# Designing a minibinder for a PTS EIIA type-4 domain

How can a small helical protein cover exposed hydrophobic side chains while also satisfying the charged and polar groups around them? That is the problem posed by this site on a PTS EIIA type-4 domain-containing protein from Erysipelotrichaceae.

Target sequence, possibly one domain of the protein: MRKLVLFGEGNFGPALLESALIVGQHEADENTFALDGSNMIEFRRNFDSICNTVYNRDSLLLLCDISTSGIAREAWLVLEKRGLMNKALFVTGASVPTALAALVFKDLIDTDEELIKTLKAQSEQGLMFFEG

Starting binder, 75 residues: MTLEELFEKLEKILKKYGAEEYIEEFREKEDLDSDSMKLGLAAPLSRLYHKTNDPEERRIFKRVFREVKDYFEGQ

This is the structural model for those sequences.
């Protein structure tokens, strides 16, 4: 089962999840987590606690604000320290379409290859330019 | 398989779980792209997948989703 974790600087993670659930009229399952990034010590502890629950058949689907954030770097360091890099799919630049697609597809799509294609398509469709 | 045949199959399965109304709005959408359709039709299947503890039902919801995906990807 995929554990979906949303995070980023400040309130990005919780706000993104809240918005995606509202927009999609969808619910988060027991394997969906949103972590506040306002305090690095608390973030690291909470993220590490989730990583501690990853067993042989589990994997991580990680949605974050931007690849260069301090919070994103800290998540990467926790994964590296725990030897979980090979069980994590790390998605940066996440948007409401990205999060909604992750919520809907994470357990319907078995392979990371197919999931990446699907999440990318949904994210790209969500960025539109309108000129008048 | 035609789009109408796909909707009939989805409706039949969703009706068993009281969720058929969630796809009716997509049947009448005039100009909705494939990615939006896949998301919209997958959503009720995902909700049912997470509500059940029956492995057989989970396999059915995933199989039905595969048919949705295959239709829009040109299988």
């Amino acid at each position: 089962m995929r554990k979906l974790v949303l995070f980023g600087e400040g309130n990005f993670g919780p706000a993104l999840l809240e918005s995606a659930l509202i927009v999609g009229q969808h619910e988060a399952d027991e394997n969906t987590f949103a972590l506040d990034g306002s305090n690095m010590i608390e973030f690291r502890r909470n993220f590490d606690s989730i990583c501690n629950t990853v067993y042989n058949r589990d994997s991580l689907l990680l949605l974050c604000d931007i690849s260069t954030s301090g919070i994103a770097r800290e998540a990467w360091l926790v994964l590296e320290k725990r030897g979980l890099m090979n069980k994590a799919l790390f998605v940066t630049g996440a948007s409401v379409p990205t999060a909604l697609a992750a919520l809907v597809f994470k357990d319907l799509i078995d392979t990371d290859e197919e999931l990446i294609k699907t999440l990318k398509a949904q994210s790209e469709q969500g960025l539109m330019f309108f000129e008048g | 398989m035609t789009l109408e045949e796909l909707f009939e199959k989805l409706e039949k399965i969703l009706k068993k779980y009281g969720a058929e109304e969630y796809i009716e709005e997509f049947r009448e959408k005039e100009d909705l792209d494939s990615d939006s359709m896949k998301l919209g039709l997958a959503a009720p299947l995902s909700r049912l997948y997470h509500k059940t503890n029956d492995p057989e039902e989970r396999r059915i919801f995933k199989r039905v989703f595969r048919e949705v995906k295959d239709y829009f990807e040109g299988q």

Helices 3 and 4 of the binder lie across the target's Leu100, Val104, Phe105, Leu108 and Ile109, with polar contacts around the edge. All structures and outcomes here are model predictions, and experiments might show otherwise. Each candidate carries swaps in the binder and is compared with the template, the best design so far.

## 1. Leu39Phe + Ala43Met + Phe65Ile

What follows from two larger side chains in helix 3 and a smaller one in helix 4? The candidate is far inferior by the score. In the template, Leu39 rests on the target's Leu100, Val104 and Phe105, Phe65 covers its Phe105, Leu108 and Ile109, and Ala43 only grazes the surface. The candidate has no reliable placement, so no swap can be singled out.

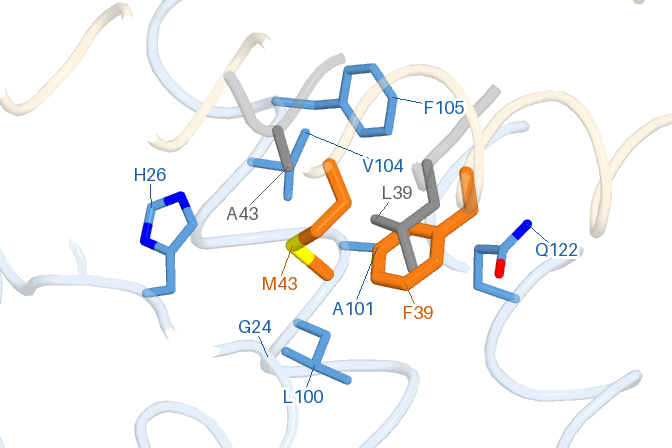
Leu39Phe and Ala43Met near the target's Leu100, Val104 and Phe105, with old side chains gray, new ones orange and target residues blue. In every panel, a dashed line is a polar contact in that particular model; some don't hold up in repeat predictions, and the text doesn't count them.

## 2. Lys38Tyr

How does an aromatic ring compare with lysine in helix 3? The modelled interaction gets stronger, and this candidate becomes the template. Lys38 hardly reaches the target's Phe105, whereas Tyr38 packs against it, probably covering more hydrophobic surface. The binder's Ala43 also gains contact with the target's Val104, although Asp33 in the binder loses its hydrogen bond to the target's Gln125.

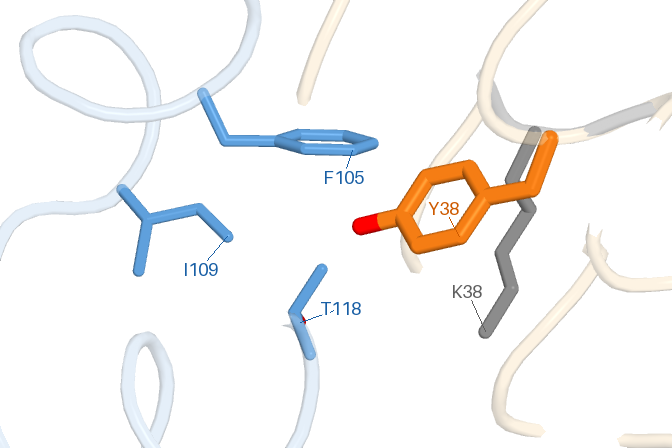
Lys38Tyr beside the target's Phe105, Ile109 and Thr118.

## 3. Tyr38Met + His50Tyr + Phe65Tyr

What if one tyrosine goes and two arrive elsewhere? The modelled interaction becomes much weaker. Met38 scarcely meets the target's Phe105. Tyr50, in helix 3, gives up histidine's hydrogen bonds to the target's Asp29 and Asp107, despite gaining packing and a bond to the Leu103 backbone. Tyr65 keeps the old partners. Either loss could matter, as could the added hydroxyl at position 65.

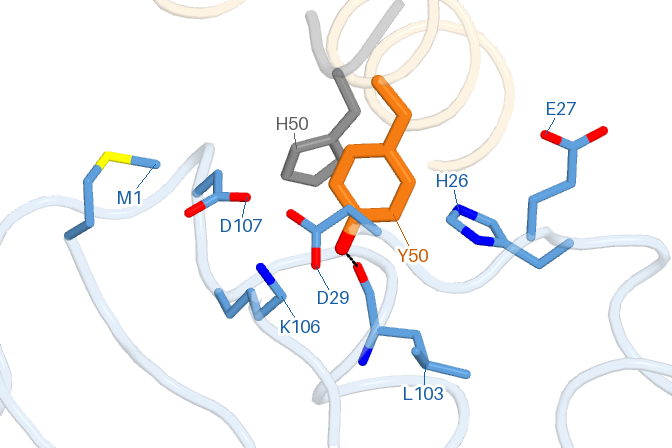
His50Tyr among the target's His26, Glu27, Asp29, Leu103 and Asp107.

## 4. Asp35Asn + Tyr38Trp + Tyr49Leu

How do these swaps along helix 3 fare? By the score, the result is far inferior. Asn35 hydrogen-bonds to the target's Gln125 but lacks the earlier backbone bond to its Gln122. Trp38 still meets the target's Phe105, while Leu49 retains its Asp107 and Leu108 but not Met1. The binder's Leu39 also leaves the target's Leu100 and Val104, suggesting a disturbed hydrophobic fit.

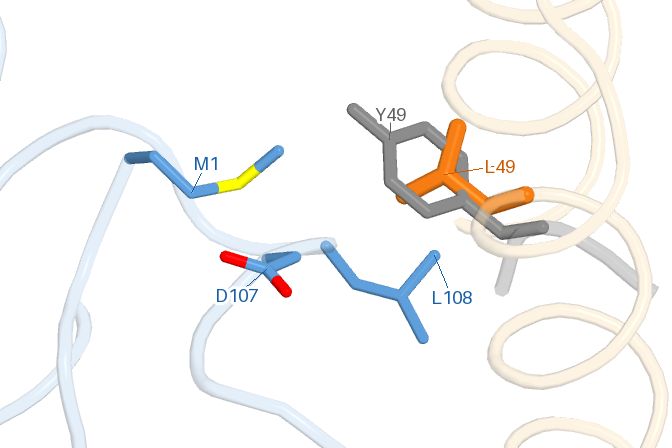
Tyr49Leu with the target's Met1, Asp107 and Leu108.

## 5. Ala42Gly + Ser46Asn + Val68Ala

What comes of trimming two side chains and enlarging a serine? The candidate is much inferior by the score, and its binding position is uncertain. In the template's helix 3, Ala42 touches the target's Phe105 and Ser46 hydrogen-bonds to its Val104 backbone. Val68, in helix 4, has no steady target partner. Glycine may loosen the helix, or asparagine may crowd a close contact.

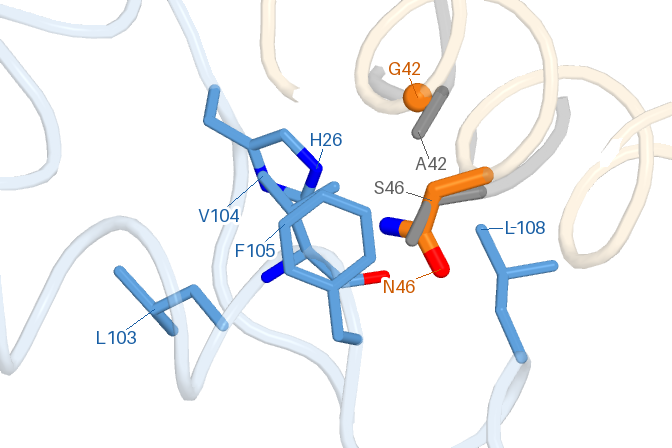
Ser46Asn and Ala42Gly near the target's Val104, Phe105 and Leu108.

## 6. Asp35His + Leu39Phe + Phe65Val

What happens when helix 3 gains rings and helix 4 loses one? The modelled interaction weakens greatly. His35 packs against the target's Ala121 and Gln122, and Phe39 adds its Ala101 and Gln122 to leucine's partners. Val65, however, reaches only the target's Leu108, abandoning Phe105 and Ile109. That loss is a plausible cause, though the other swaps may contribute.

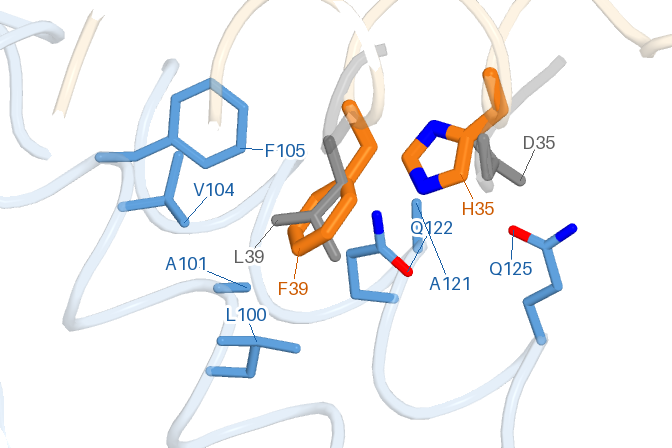
Leu39Phe and Asp35His near the target's Val104, Phe105, Ala121 and Gln122.

## 7. Phe65Leu

How does leucine compare with phenylalanine in helix 4? The candidate is far inferior by the score, and this swap alone is responsible. Phe65 spans the target's Phe105, Leu108 and Ile109; with leucine, no dependable complex emerges. Hydrophobicity is apparently insufficient without the ring's reach and flat shape, which also fits the earlier isoleucine and valine candidates.

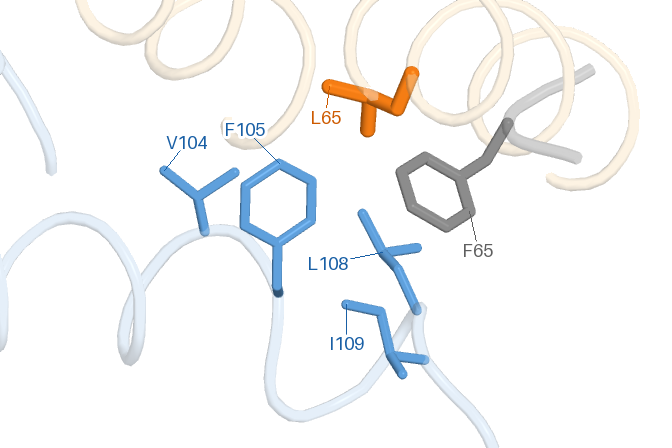
Phe65Leu facing the target's Val104, Phe105, Leu108 and Ile109.

## 8. Asp35His + Glu67Lys + Glu73Asp

What does histidine at 35 do alongside swaps in helix 4 and the tail? This combination is superior by the score and becomes the template. His35 preserves the backbone bond to the target's Gln122 and the packing on its Gln125. Positions 67 and 73 have no steady target contact before or after. Elsewhere, the binder's Leu39 and Arg58 reach the target's Ala101 and Met1, respectively. Reduced negative charge might suit this acidic target, but the contacts identify no clear cause.

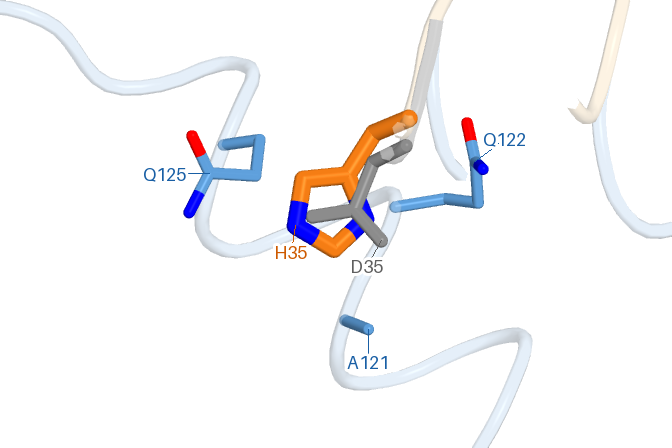
Asp35His beside the target's Ala121, Gln122 and Gln125.

## 9. Lys51Asn + Ile60Glu + Lys69Tyr

What is the effect of these swaps in helices 3 and 4? The modelled interaction strengthens, and all three pass into the template. Position 69 trades a salt bridge with the target's Glu114 for packing against its Ile109 and Glu114. The binder's Tyr38 gains a hydrogen bond to the target's Thr118, and its Asp73 backbone bonds to the target's Lys117. Positions 51 and 60 remain without steady target partners, making Tyr69 a likely but unproven contributor.

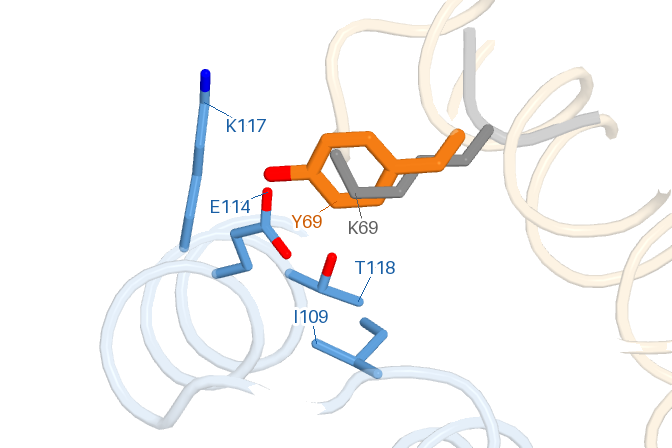
Lys69Tyr with the target's Ile109, Glu114, Lys117 and Thr118.

## 10. Leu39Phe + Ala42Leu + Leu45Val

What results from redistributing hydrophobic bulk along helix 3? The modelled interaction is far weaker, with no trustworthy docking arrangement. The template's Leu39 and Ala42 both lie against the target's Phe105, while its Leu45 only brushes the target's Leu108. Enlarging two neighbors at once may overfill the space around Phe105.

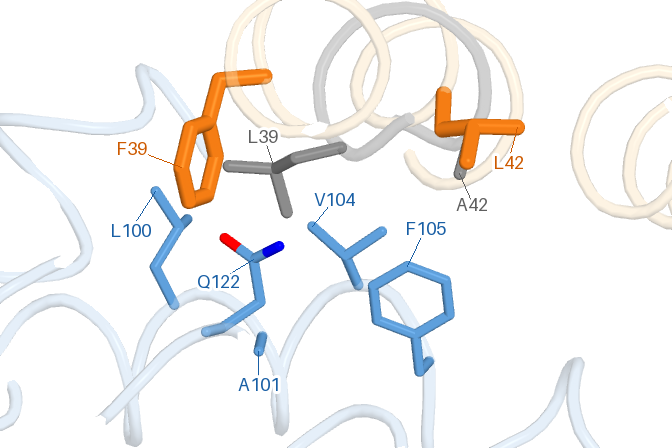
Leu39Phe and Ala42Leu near the target's Leu100, Val104 and Phe105.

## 11. His35Thr + Ala43Lys + Ser46Leu

How does helix 3 respond to this set? The candidate proves far inferior by the score. Thr35 keeps a hydrogen bond to the target's Gln125 but loses the one to its Gln122, while Lys43 gains a bond to the target's Gly24 backbone. Leu46 preserves packing but cannot replace serine's hydrogen bond to the target's Val104. The binder's Arg47 also loses the target's Gln25 and His26. As with Asn46, extra bulk may be costly here.

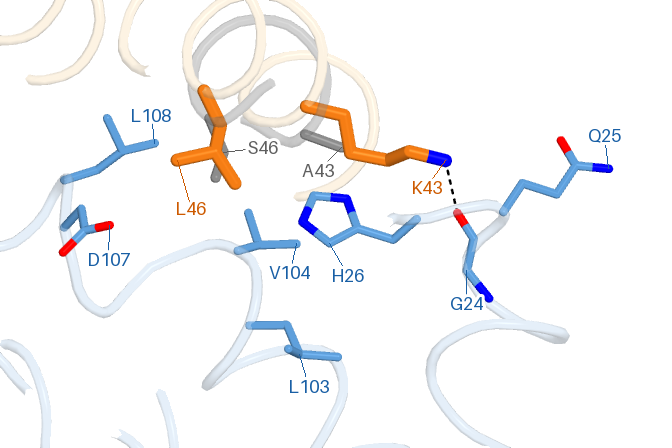
Ser46Leu and Ala43Lys near the target's Gly24, His26, Val104 and Leu108.

## 12. Leu45Lys + Tyr49His + Phe65Ile

What do more polar residues in helix 3 do together with isoleucine at 65? The modelled interaction gets much weaker, and the binder cannot be placed with confidence. The template's Tyr49 and Phe65 both cover the target's Leu108, which its Leu45 only skims. Losing the Phe65 ring could be explanation enough, so little can be concluded about Lys45 or His49.

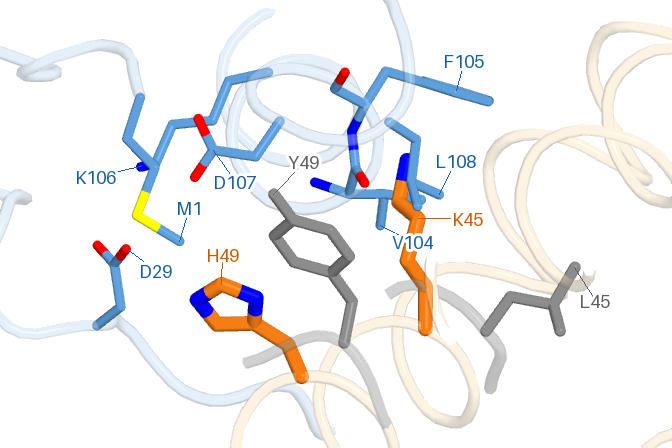
Tyr49His and Leu45Lys, with the variant laid onto the earlier design's pose, near the target's Asp107 and Leu108.

## 13. Leu39Arg + Arg47His + Asp73Ser

What if helix 3 carries its arginine at 39 instead of 47, with serine in the tail? By the score, this is much inferior. Arg39 hydrogen-bonds to the target's Gln122 but leaves its Val104 and Phe105, probably because a charged group suits that patch poorly. His47 loses arginine's bond to the target's Gln25 backbone. Ser73 forfeits the salt bridge and backbone bond to the target's Lys117, and the neighboring tail contacts vanish too.

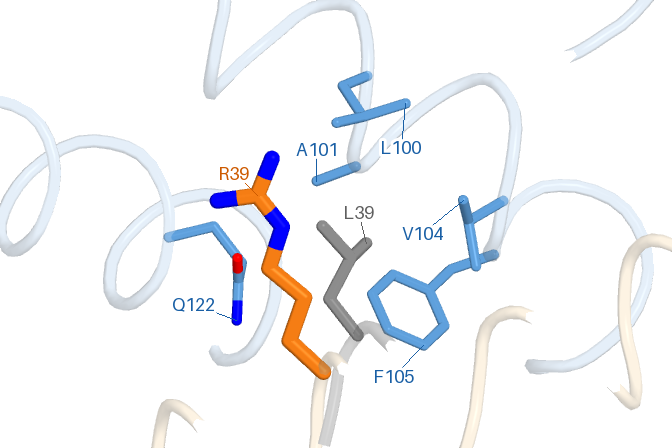
Leu39Arg among the target's Leu100, Val104, Phe105 and Gln122.

## 14. Arg47Ser + Phe65Ile + Arg66Lys

How does the binder fare with two arginines and a phenylalanine replaced? The modelled interaction is greatly weakened, and the complex has no well-defined geometry. The template's Arg47 reaches the target's Gln25 and His26, probably beyond serine's range. Its Arg66 forms a salt bridge with the target's Glu114, which lysine could in principle keep. Ile65 again obscures the effect of the accompanying swaps.

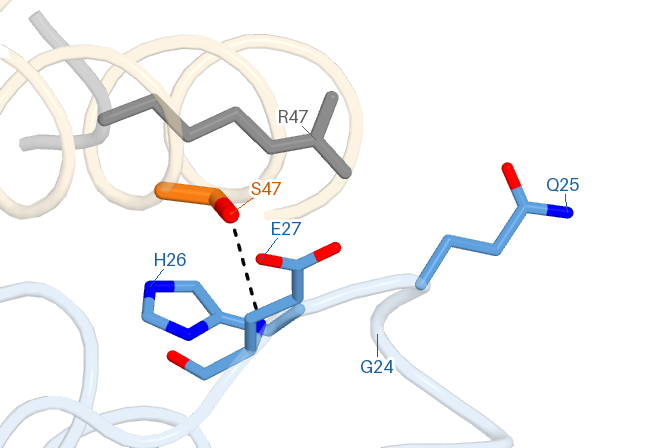
Arg47Ser beside the target's Gly24, Gln25, His26 and Glu27.

## 15. Leu39Phe

What does phenylalanine at 39 do on its own? The candidate is inferior by the score, though by less than the combinations containing this swap. Phe39 keeps the target's Leu100 and Val104 but exchanges Phe105 for Gln122. The binder's Ala43 and Ser46 lose packing on the target's Val104 and Leu108, respectively. The larger ring seems to disturb how helix 3 sits.

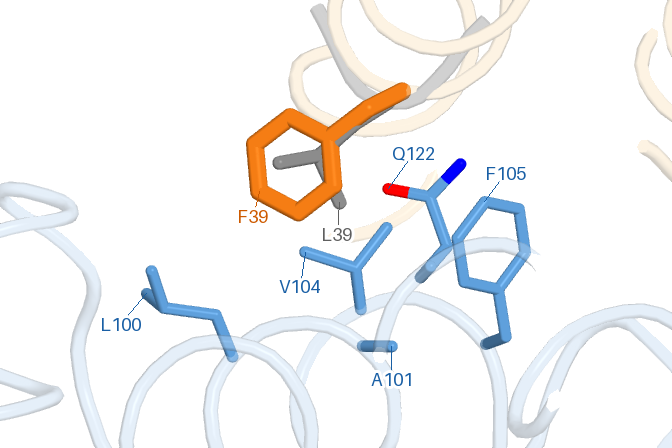
Leu39Phe with the target's Leu100, Val104, Phe105 and Gln122.

## 16. Phe65Leu + Tyr69Met + Gln75Leu

What follows from flexible hydrophobic side chains in helix 4 and the tail? The modelled interaction becomes far weaker, leaving no credible pose. The template's Phe65 and Tyr69 share the target's Ile109, while its Gln75 rests on the target's Lys117 and Ala121. Phe65Leu is already very damaging alone in an earlier template, so the other swaps cannot be judged separately.

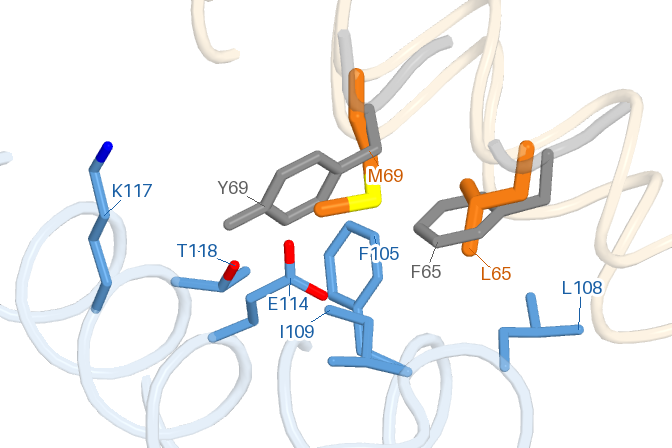
Phe65Leu and Tyr69Met near the target's Phe105, Leu108, Ile109 and Glu114.

## What the predictions favor

Candidate 9 is the best overall, far superior to the start by the score and with a confidently predicted interface. It carries Asp35His + Lys38Tyr + Lys51Asn + Ile60Glu + Glu67Lys + Lys69Tyr + Glu73Asp.

Final sequence: MTLEELFEKLEKILKKYGAEEYIEEFREKEDLDSHSMYLGLAAPLSRLYHNTNDPEERREFKRVFRKVYDYFDGQ

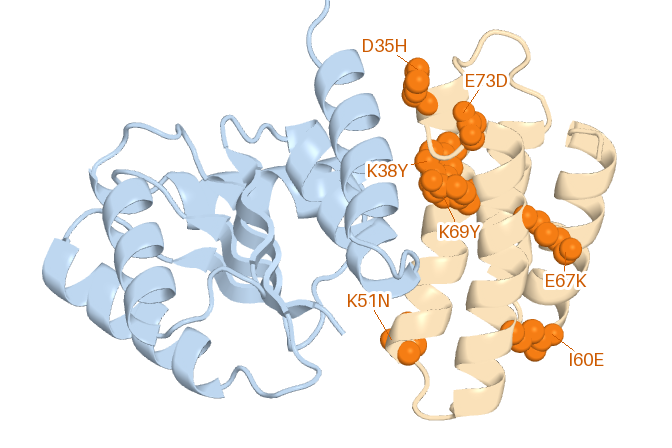
The whole final complex, with the target pale blue, the binder pale orange and side chains that differ from the start as orange spheres.

The predictions favor close hydrophobic packing around the target's Phe105. The best-supported binder residues, each tested by a single swap, are Phe65, Leu39 and Tyr38. Evidence from combined swaps also favors Tyr69 over the target's Ile109, and small residues at binder positions 42 and 46, with Ser46 bonding to the target's Val104 backbone.

At the rim, the favored design pairs binder His35 with target Gln122 and Gln125, binder Arg47 with target Gln25, and binder Tyr49 and His50 with target Asp107. Its Lys62, Arg66 and Asp73 form salt bridges with the target's Asp110, Glu114 and Lys117, respectively. None of these pairings is tested alone.

The predictions argue most clearly against a smaller aliphatic residue at binder position 65 or phenylalanine at 39. More tentatively, they disfavor charge at 39, added bulk at 42 or 46, and shortening Arg47.